Reshaping a nanobody against a peptidyl-prolyl cis-trans isomerase

The starting design is a 125-residue nanobody that sits against a peptidyl-prolyl cis-trans isomerase mainly through its CDR3 loop, with support from CDR2.

Target sequence: MTRWMAVLALAASVSVGQAQAQQAPQADPQNTLVLETTKGRILIALRTDLAPKHAERLKMLAREGYYNNVPFHRVIPGFMAQTGDGTRGDGTGGSKYPNLKAEFSKERFTRGVVGMARSMNPDSANSQFYIVYADAPHLNNDYTVVGRVIGGMDVADKLKPGEPVRDPDRITKMTVQSDGR

Starting nanobody: DVQLVESGGGLVQPGGSLRLSCAASGRISSDNAFGWFRQAPGKEREFVVAIQEGYIKKDAVSLEGRFTISRDNAKNTVYLQINSLRPEDTAVYYCASDPSPYAISVKDPLAYDYWGQGTLVTVSS

Structure prediction before any mutation:
Amino acid sequence: MTRWMAVLALAASVSVGQAQAQQAPQADPQNTLVLETTKGRILIALRTDLAPKHAERLKMLAREGYYNNVPFHRVIPGFMAQTGDGTRGDGTGGSKYPNLKAEFSKERFTRGVVGMARSMNPDSANSQFYIVYADAPHLNNDYTVVGRVIGGMDVADKLKPGEPVRDPDRITKMTVQSDGR
Amino acid sequence: DVQLVESGGGLVQPGGSLRLSCAASGRISSDNAFGWFRQAPGKEREFVVAIQEGYIKKDAVSLEGRFTISRDNAKNTVYLQINSLRPEDTAVYYCASDPSPYAISVKDPLAYDYWGQGTLVTVSS
């Protein structure tokens, strides 16, 4: 009879295994961005196969703390959420590093795709990026795909809309997942 | 703080020409996208042409060759030259600008934060 109570104690040990199962699913932690936001966590898998220079830029800026406390300054329902202006916070700024050459690909802009914002100069992307809410075929072959949301797309859906956004949601912290930060 | 003022609309004969102007004030410069849109009676607002830092995006199919955008940086003014005017060009023409240099799509009216009041172009028959 006491062995069955020990089995129930092992069931409580299974709760420890459930705590291990709470560790986030990981595709490639060295190329996954963790966005802690005012609405929750978003995970972005970088597409280094499509946009190696842009992916490296985002990782470098994340490691420098450039994206910390950065607003989602433009959020258009049914289209996209834009962020990544760590200098001015209003969409007019970029990082101190040079603009990036386009890395256009045949990857389509569908829900959860992450693209790099730019001027009409195709070689002008810098630090700003956007998460696409729905199919946006007018962006195909004309903007760099840098990644895809692999977790927290429901968090992205909750971002406060506006152009500009009043009292915007923010990236409170952005890290590279492998850094454990 | 940003204002856009269109001018140059009016009544013209078919085959005529007009030059529309969009004077910008406030913190708007050549780094910002400027777009021309138009809205005919009973129709949705449609993209005509945009300019940013000397780059030009056109609606190549419907407006090819008749609509030319240009810019005078000293006057902070954008122009739309319309040639060979047709009755179907009758519309209110709007200038729009995005204060962010990082536009996602310049053909989408939702990409623009600031709009002029419009200038009416009427092409008589």

Numbering is sequential along each chain, not by an antibody scheme. In CDR3, Y102 lies against target A117, R118 and Q128, I104 fills a hydrophobic patch around target F79, and D98 forms a salt bridge with target R74. In CDR2, Q52 and Y55 rest on target M120. None of these binders has been made or assayed; structures and outcomes alike are computed. Each variant changes the nanobody and is compared with the parent, the best design up to that point.

The first variant is A50I+S100A. A50 in CDR2 grazes target M120, and S100 in CDR3 hydrogen-bonds to the backbone of target G91. The modelled interface deteriorates. I50 does pack against M120, but A100 has no hydroxyl to offer G91, and binder I104 loses touch with target L139. These losses may outweigh the added packing.

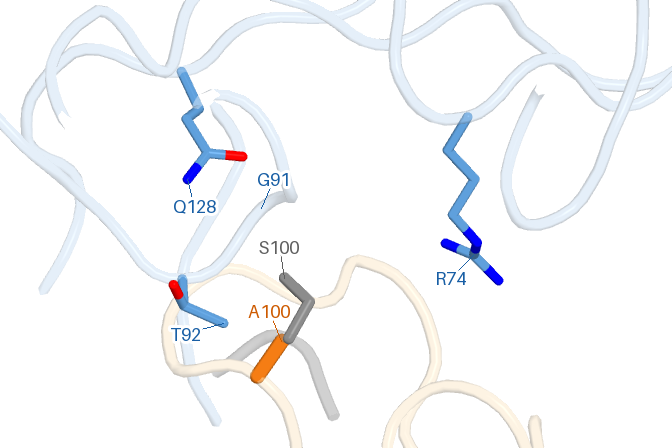
S100A near target R74, G91 and T92, with the old side chain gray, the new one orange and target residues blue. Only one of the repeated predictions is pictured each time, with dashes for its possible hydrogen bonds; the text goes by what most predictions agree on, which may be fewer bonds.

P101Y+I104V alters two CDR3 residues. P101 rests on target T92, while I104 contacts target F79, M80, Q82, A117, Y130, L139 and Y143. Computed binding goes up, and this variant becomes the parent. Y101 keeps T92 and adds target S119, and the backbones of Y101 and Y102 both hydrogen-bond to that of target G91. V104 retains the core of its hydrophobic patch. Replacing proline frees a backbone NH and may let the loop settle closer, though either change could be responsible.

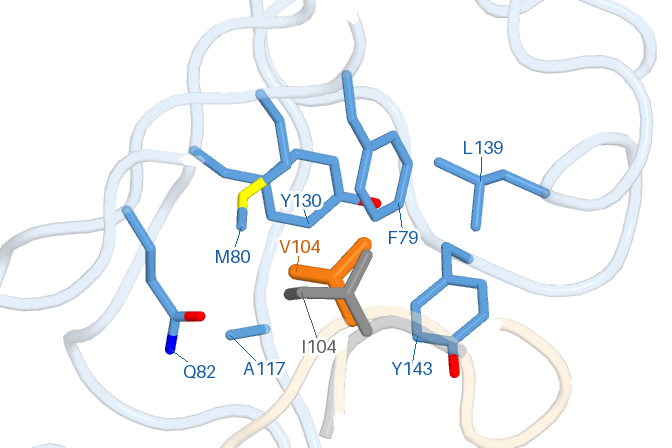
I104V among target F79, M80, Y130 and L139.

In A50T+L110V, the old residues pack against the target, A50 on M120 and L110 of CDR3 on I76. The pair is predicted to be damaging. Both replacements keep those partners, and binder E53 even gains a hydrogen bond to target S119, so the contacts do not explain the decline.

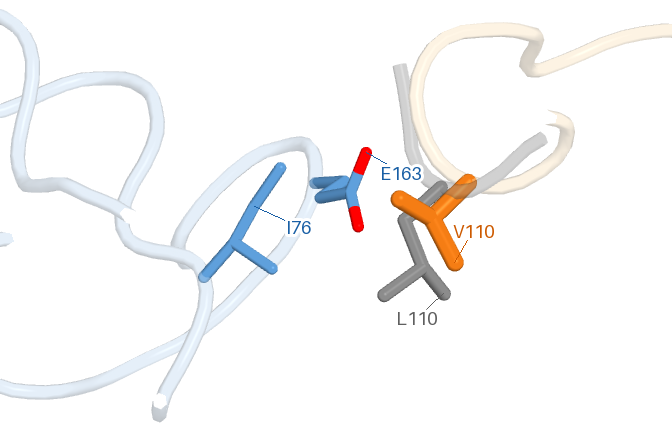
L110V beside target I76 and E163.

V104I+S105M restores isoleucine in the hydrophobic patch and replaces S105, whose backbone hydrogen-bonds to target Y143. Computed binding goes down. I104 reaches Y143 and M105 lies on target F79 and H138, but binder Y102 slips off target T92 and G94. Extra bulk here may shift the neighbouring part of the loop.

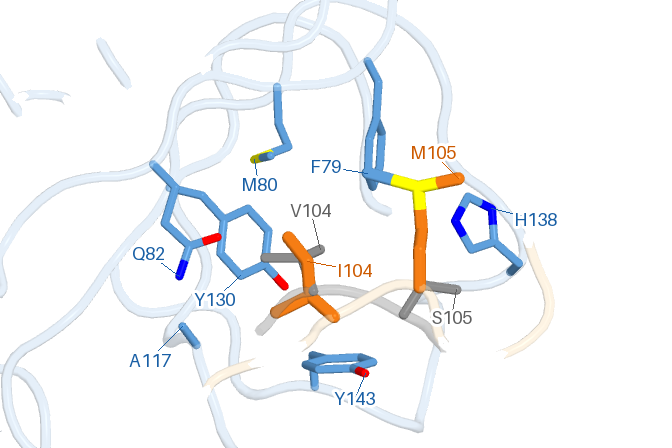
V104I+S105M with target F79, Y130, H138 and Y143.

Y55N+I56F lies in CDR2, where Y55 covers target M120 and N121 and I56 only brushes M120. The modelled interface deteriorates severely, and no reliable binding arrangement emerges. Losing the aromatic cover on M120 is a plausible cause, but the larger residue at 56 could also disturb the loop.

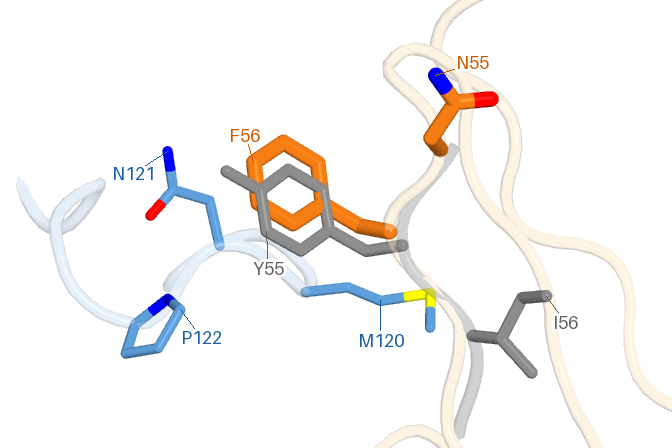
Y55N+I56F near target M120, N121 and P122.

Y102E+S105D introduces two acids into CDR3. In the parent, Y102 nestles between the target's T92–G94 loop and its A117, R118, N126 and Q128, while S105 bonds to target Y143 through its backbone. The changes are predicted to be highly damaging, and the nanobody cannot be placed with confidence. Burying a carboxylate where a ring sat is probably costly, although D105 may contribute.

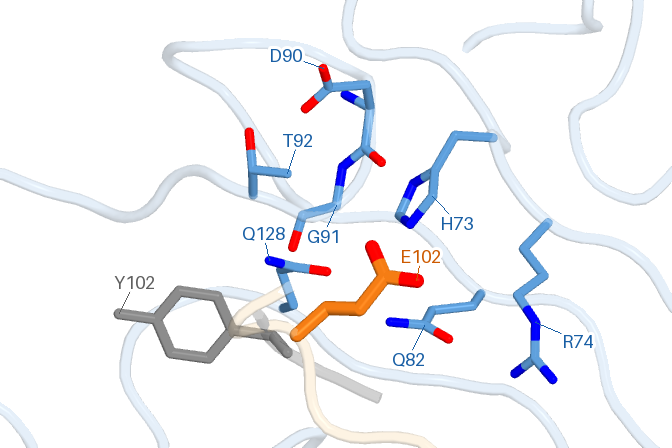
Y102E near target R74, Q82, G91 and Q128.

Y102L+Y112K puts a hydrophobic side chain in that same pocket and replaces Y112, a CDR3 residue that only skims target E163. Computed binding falls sharply. L102 is left with faint contact to target Q82 and R118, K112 finds no stable partner, and binder Y101 leaves target S119. Leucine seems a poor substitute for the ring, though the pair does not isolate its effect.

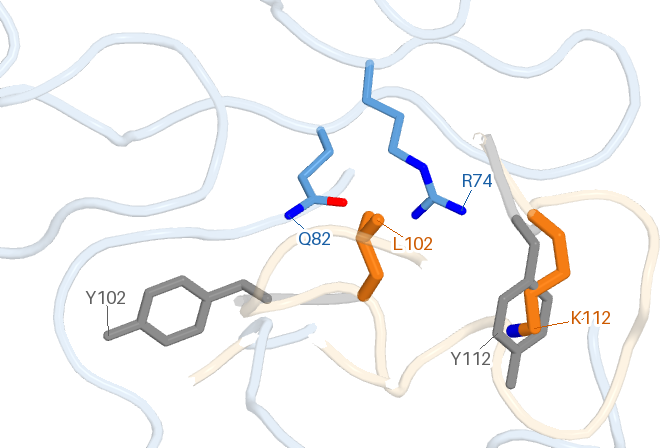
Y102L+Y112K near target R74 and Q82, with the parent overlaid on the variant's pose.

Next comes S100T+A111I. S100 now hydrogen-bonds to target R74 and lies against G91, whereas A111 in CDR3 has only glancing contact with target R74 and E163. The modelled interface improves, and both changes are carried forward. T100 stays on G91 without the R74 bond, and the backbone of I111 now bonds to R74. Both new residues are β-branched and may steady the loop, but their contributions cannot be separated.

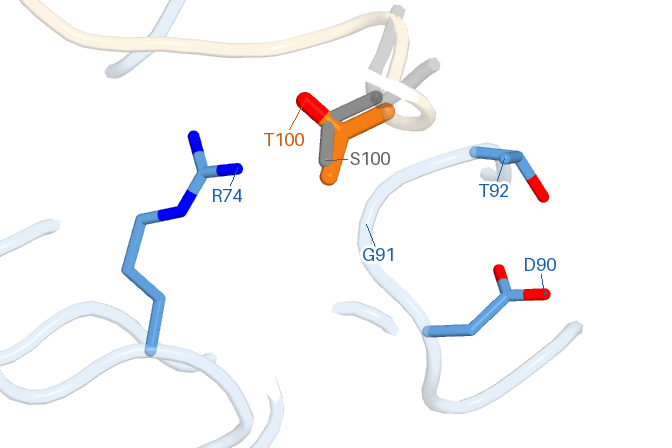
S100T beside target R74, D90, G91 and T92.

S105G removes the side chain from a residue that holds target Y143 through its backbone. The change is predicted to be advantageous and joins the parent. G105 keeps that hydrogen bond, and binder V104 gains contact with target A117. Glycine's small size and flexibility probably let its neighbour seat more deeply.

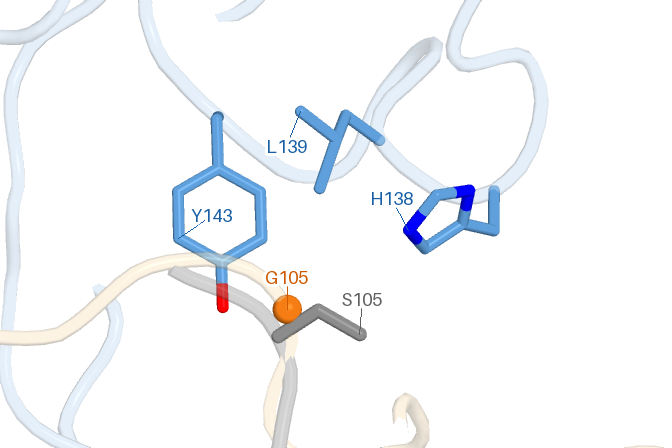
S105G beside target H138, L139 and Y143.

Y102V changes only the tyrosine that spans the pocket from target T92–G94 to A117 and R118. Computed binding drops steeply. V102 still touches target A117, R118 and Q128, but loses the T92–G94 loop and the backbone bonds to target Q82 and G91. Binder V104 also leaves target F79. This single change suggests that the large ring both fills the pocket and positions the rest of CDR3.

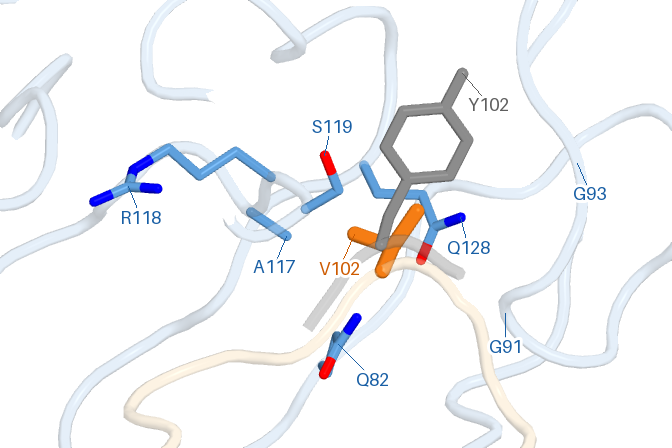
Y102V among target Q82, G91, A117, R118 and Q128.

Y101W enlarges the ring that lies on target T92 and S119. The modelled interface deteriorates markedly. W101 keeps T92 and the backbone bond to target G91 but loses S119. Farther along, binder V104 parts from target F79, and binder I111 and D113 release target R74. The bulkier indole appears to push the loop out of position.

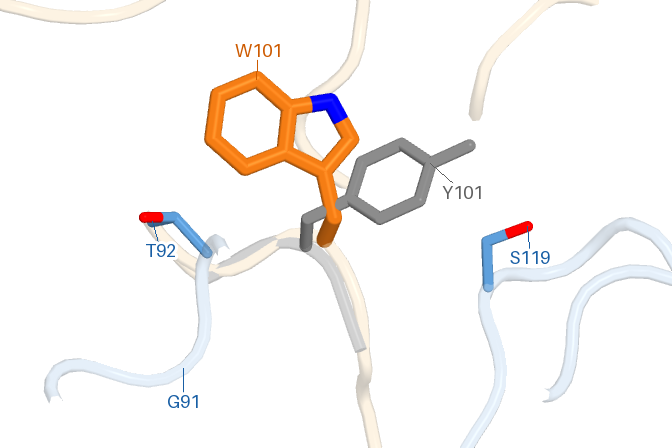
Y101W with target G91, T92 and S119.

In T100V+A103P, the threonine rests on target G91 and the alanine makes a backbone-to-backbone hydrogen bond with target R118. The result is predicted to be very damaging. V100 packs on target R74 and G91, but P103 trades the R118 bond for one to target Y143, and binder Y102 loses its hold on target G91–G93. Proline's lack of a backbone NH is a likely cause, although the missing hydroxyl at 100 may also matter.

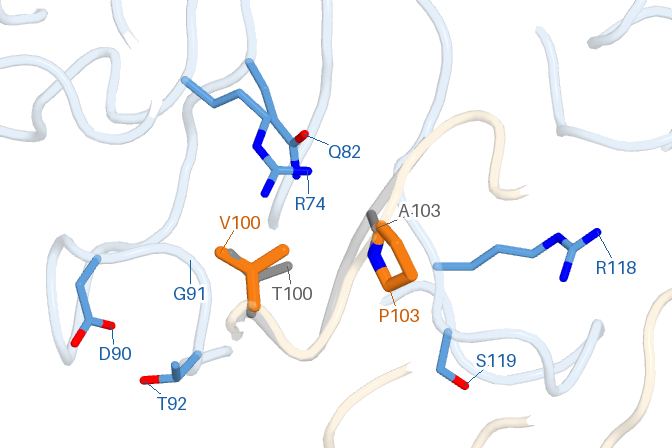
T100V+A103P near target R74, G91, R118 and S119.

D108H replaces a CDR3 aspartate that hydrogen-bonds to target H138. The change is predicted to be tolerated, with computed binding about level, and the parent is retained. H108 packs on target F79 instead, and binder Y102 picks up a hydrogen bond to target N99. The gains and the loss seem to cancel.

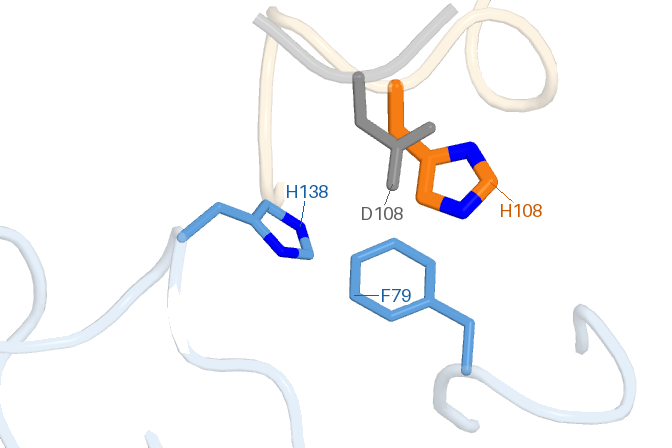
D108H with target F79 and H138.

I56Y+I111T changes two isoleucines, one just touching target M120 and the other bonded through its backbone to target R74. Computed binding goes down. Y56 and T111 reproduce those contacts, leaving no clear explanation at the interface.

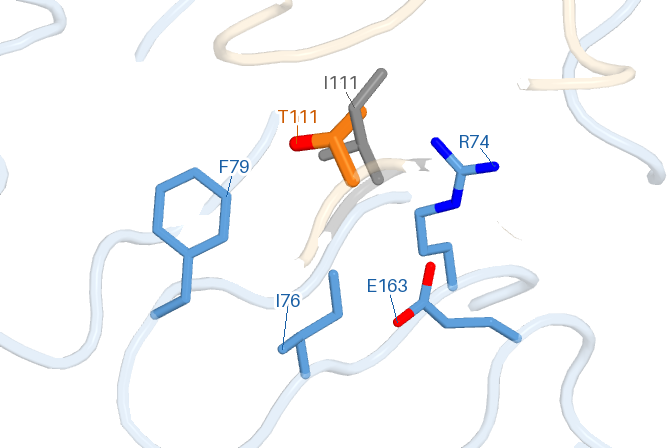
I111T near target R74, I76, F79 and E163.

G105V+I111E alters two residues that bond through their backbones, G105 to target Y143 and I111 to target R74. The modelled interface deteriorates greatly. E111 forms a salt bridge with R74 and V105 packs on target H138 and L139, yet both original bonds disappear and binder V104 withdraws from target A117. Crowding at 105 would fit the earlier variants, though E111 could share the blame.

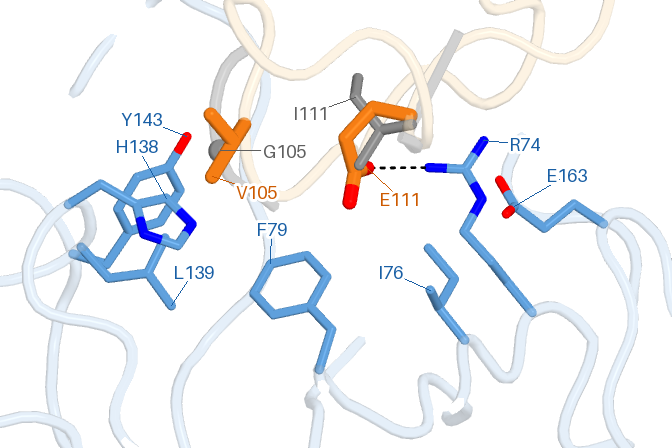
G105V+I111E with target R74, H138, L139 and Y143.

Y101G+G105D removes the ring lying on target T92 and S119 and adds an acid at the glycine bonded to target Y143. Computed binding goes down substantially. G101 bonds to the S119 backbone and D105 to target H138, but binder residues 101 and 102 both lose their bonds to target G91. The loop probably shifts, through the missing ring, the added side chain or both.

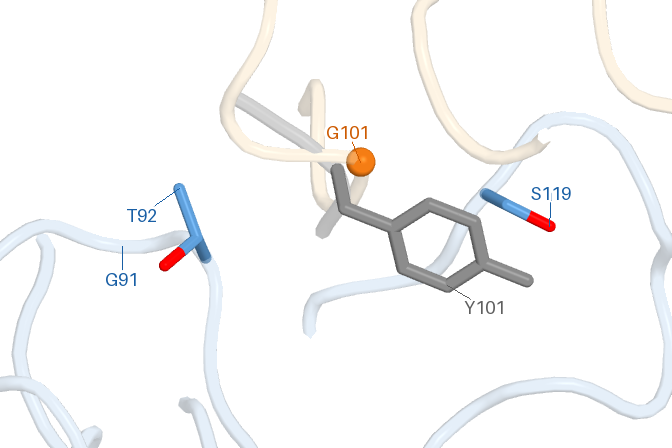
Y101G beside target G91, T92 and S119.

The best design overall carries S100T+P101Y+I104V+S105G+A111I. It has a confidently modelled interface and is predicted to bind far better than the start.

Final nanobody: DVQLVESGGGLVQPGGSLRLSCAASGRISSDNAFGWFRQAPGKEREFVVAIQEGYIKKDAVSLEGRFTISRDNAKNTVYLQINSLRPEDTAVYYCASDPTYYAVGVKDPLIYDYWGQGTLVTVSS

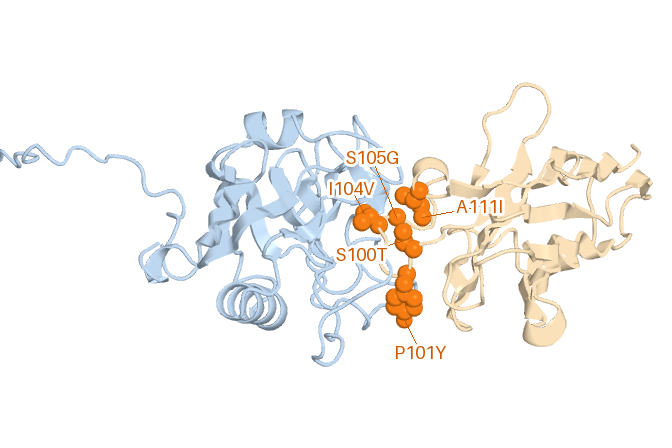
The whole final complex, with the target pale blue, the binder pale orange and side chains that differ from the start shown as orange spheres.

Against this target, the predictions favor a CDR3 that fits closely from 101 to 105. They call for tyrosine at 101, across target T92 and S119, and tyrosine at 102, filling the pocket between the target's T92–G94 loop and A117 and R118. Alanine at 103 keeps the backbone bond to target R118. A compact hydrophobic residue at 104 suits target F79, M80, Y130 and L139, with glycine at 105 leaving it room.

Around this core, the favored design has threonine at 100 against target G91, and engages target R74 with the acids D98 and D113 and the backbone of I111. In CDR2, it keeps A50, Q52 and Y55 on target M120. Position 108 accepts aspartate or histidine.

The clearest things to avoid are shrinking Y102 and enlarging Y101 to tryptophan. Paired changes also argue against glycine at 101, an acid at 102, proline at 103, bulky or acidic residues at 105, and polar residues at 111. A new contact or salt bridge offers little predicted benefit if the loop loses its fit elsewhere.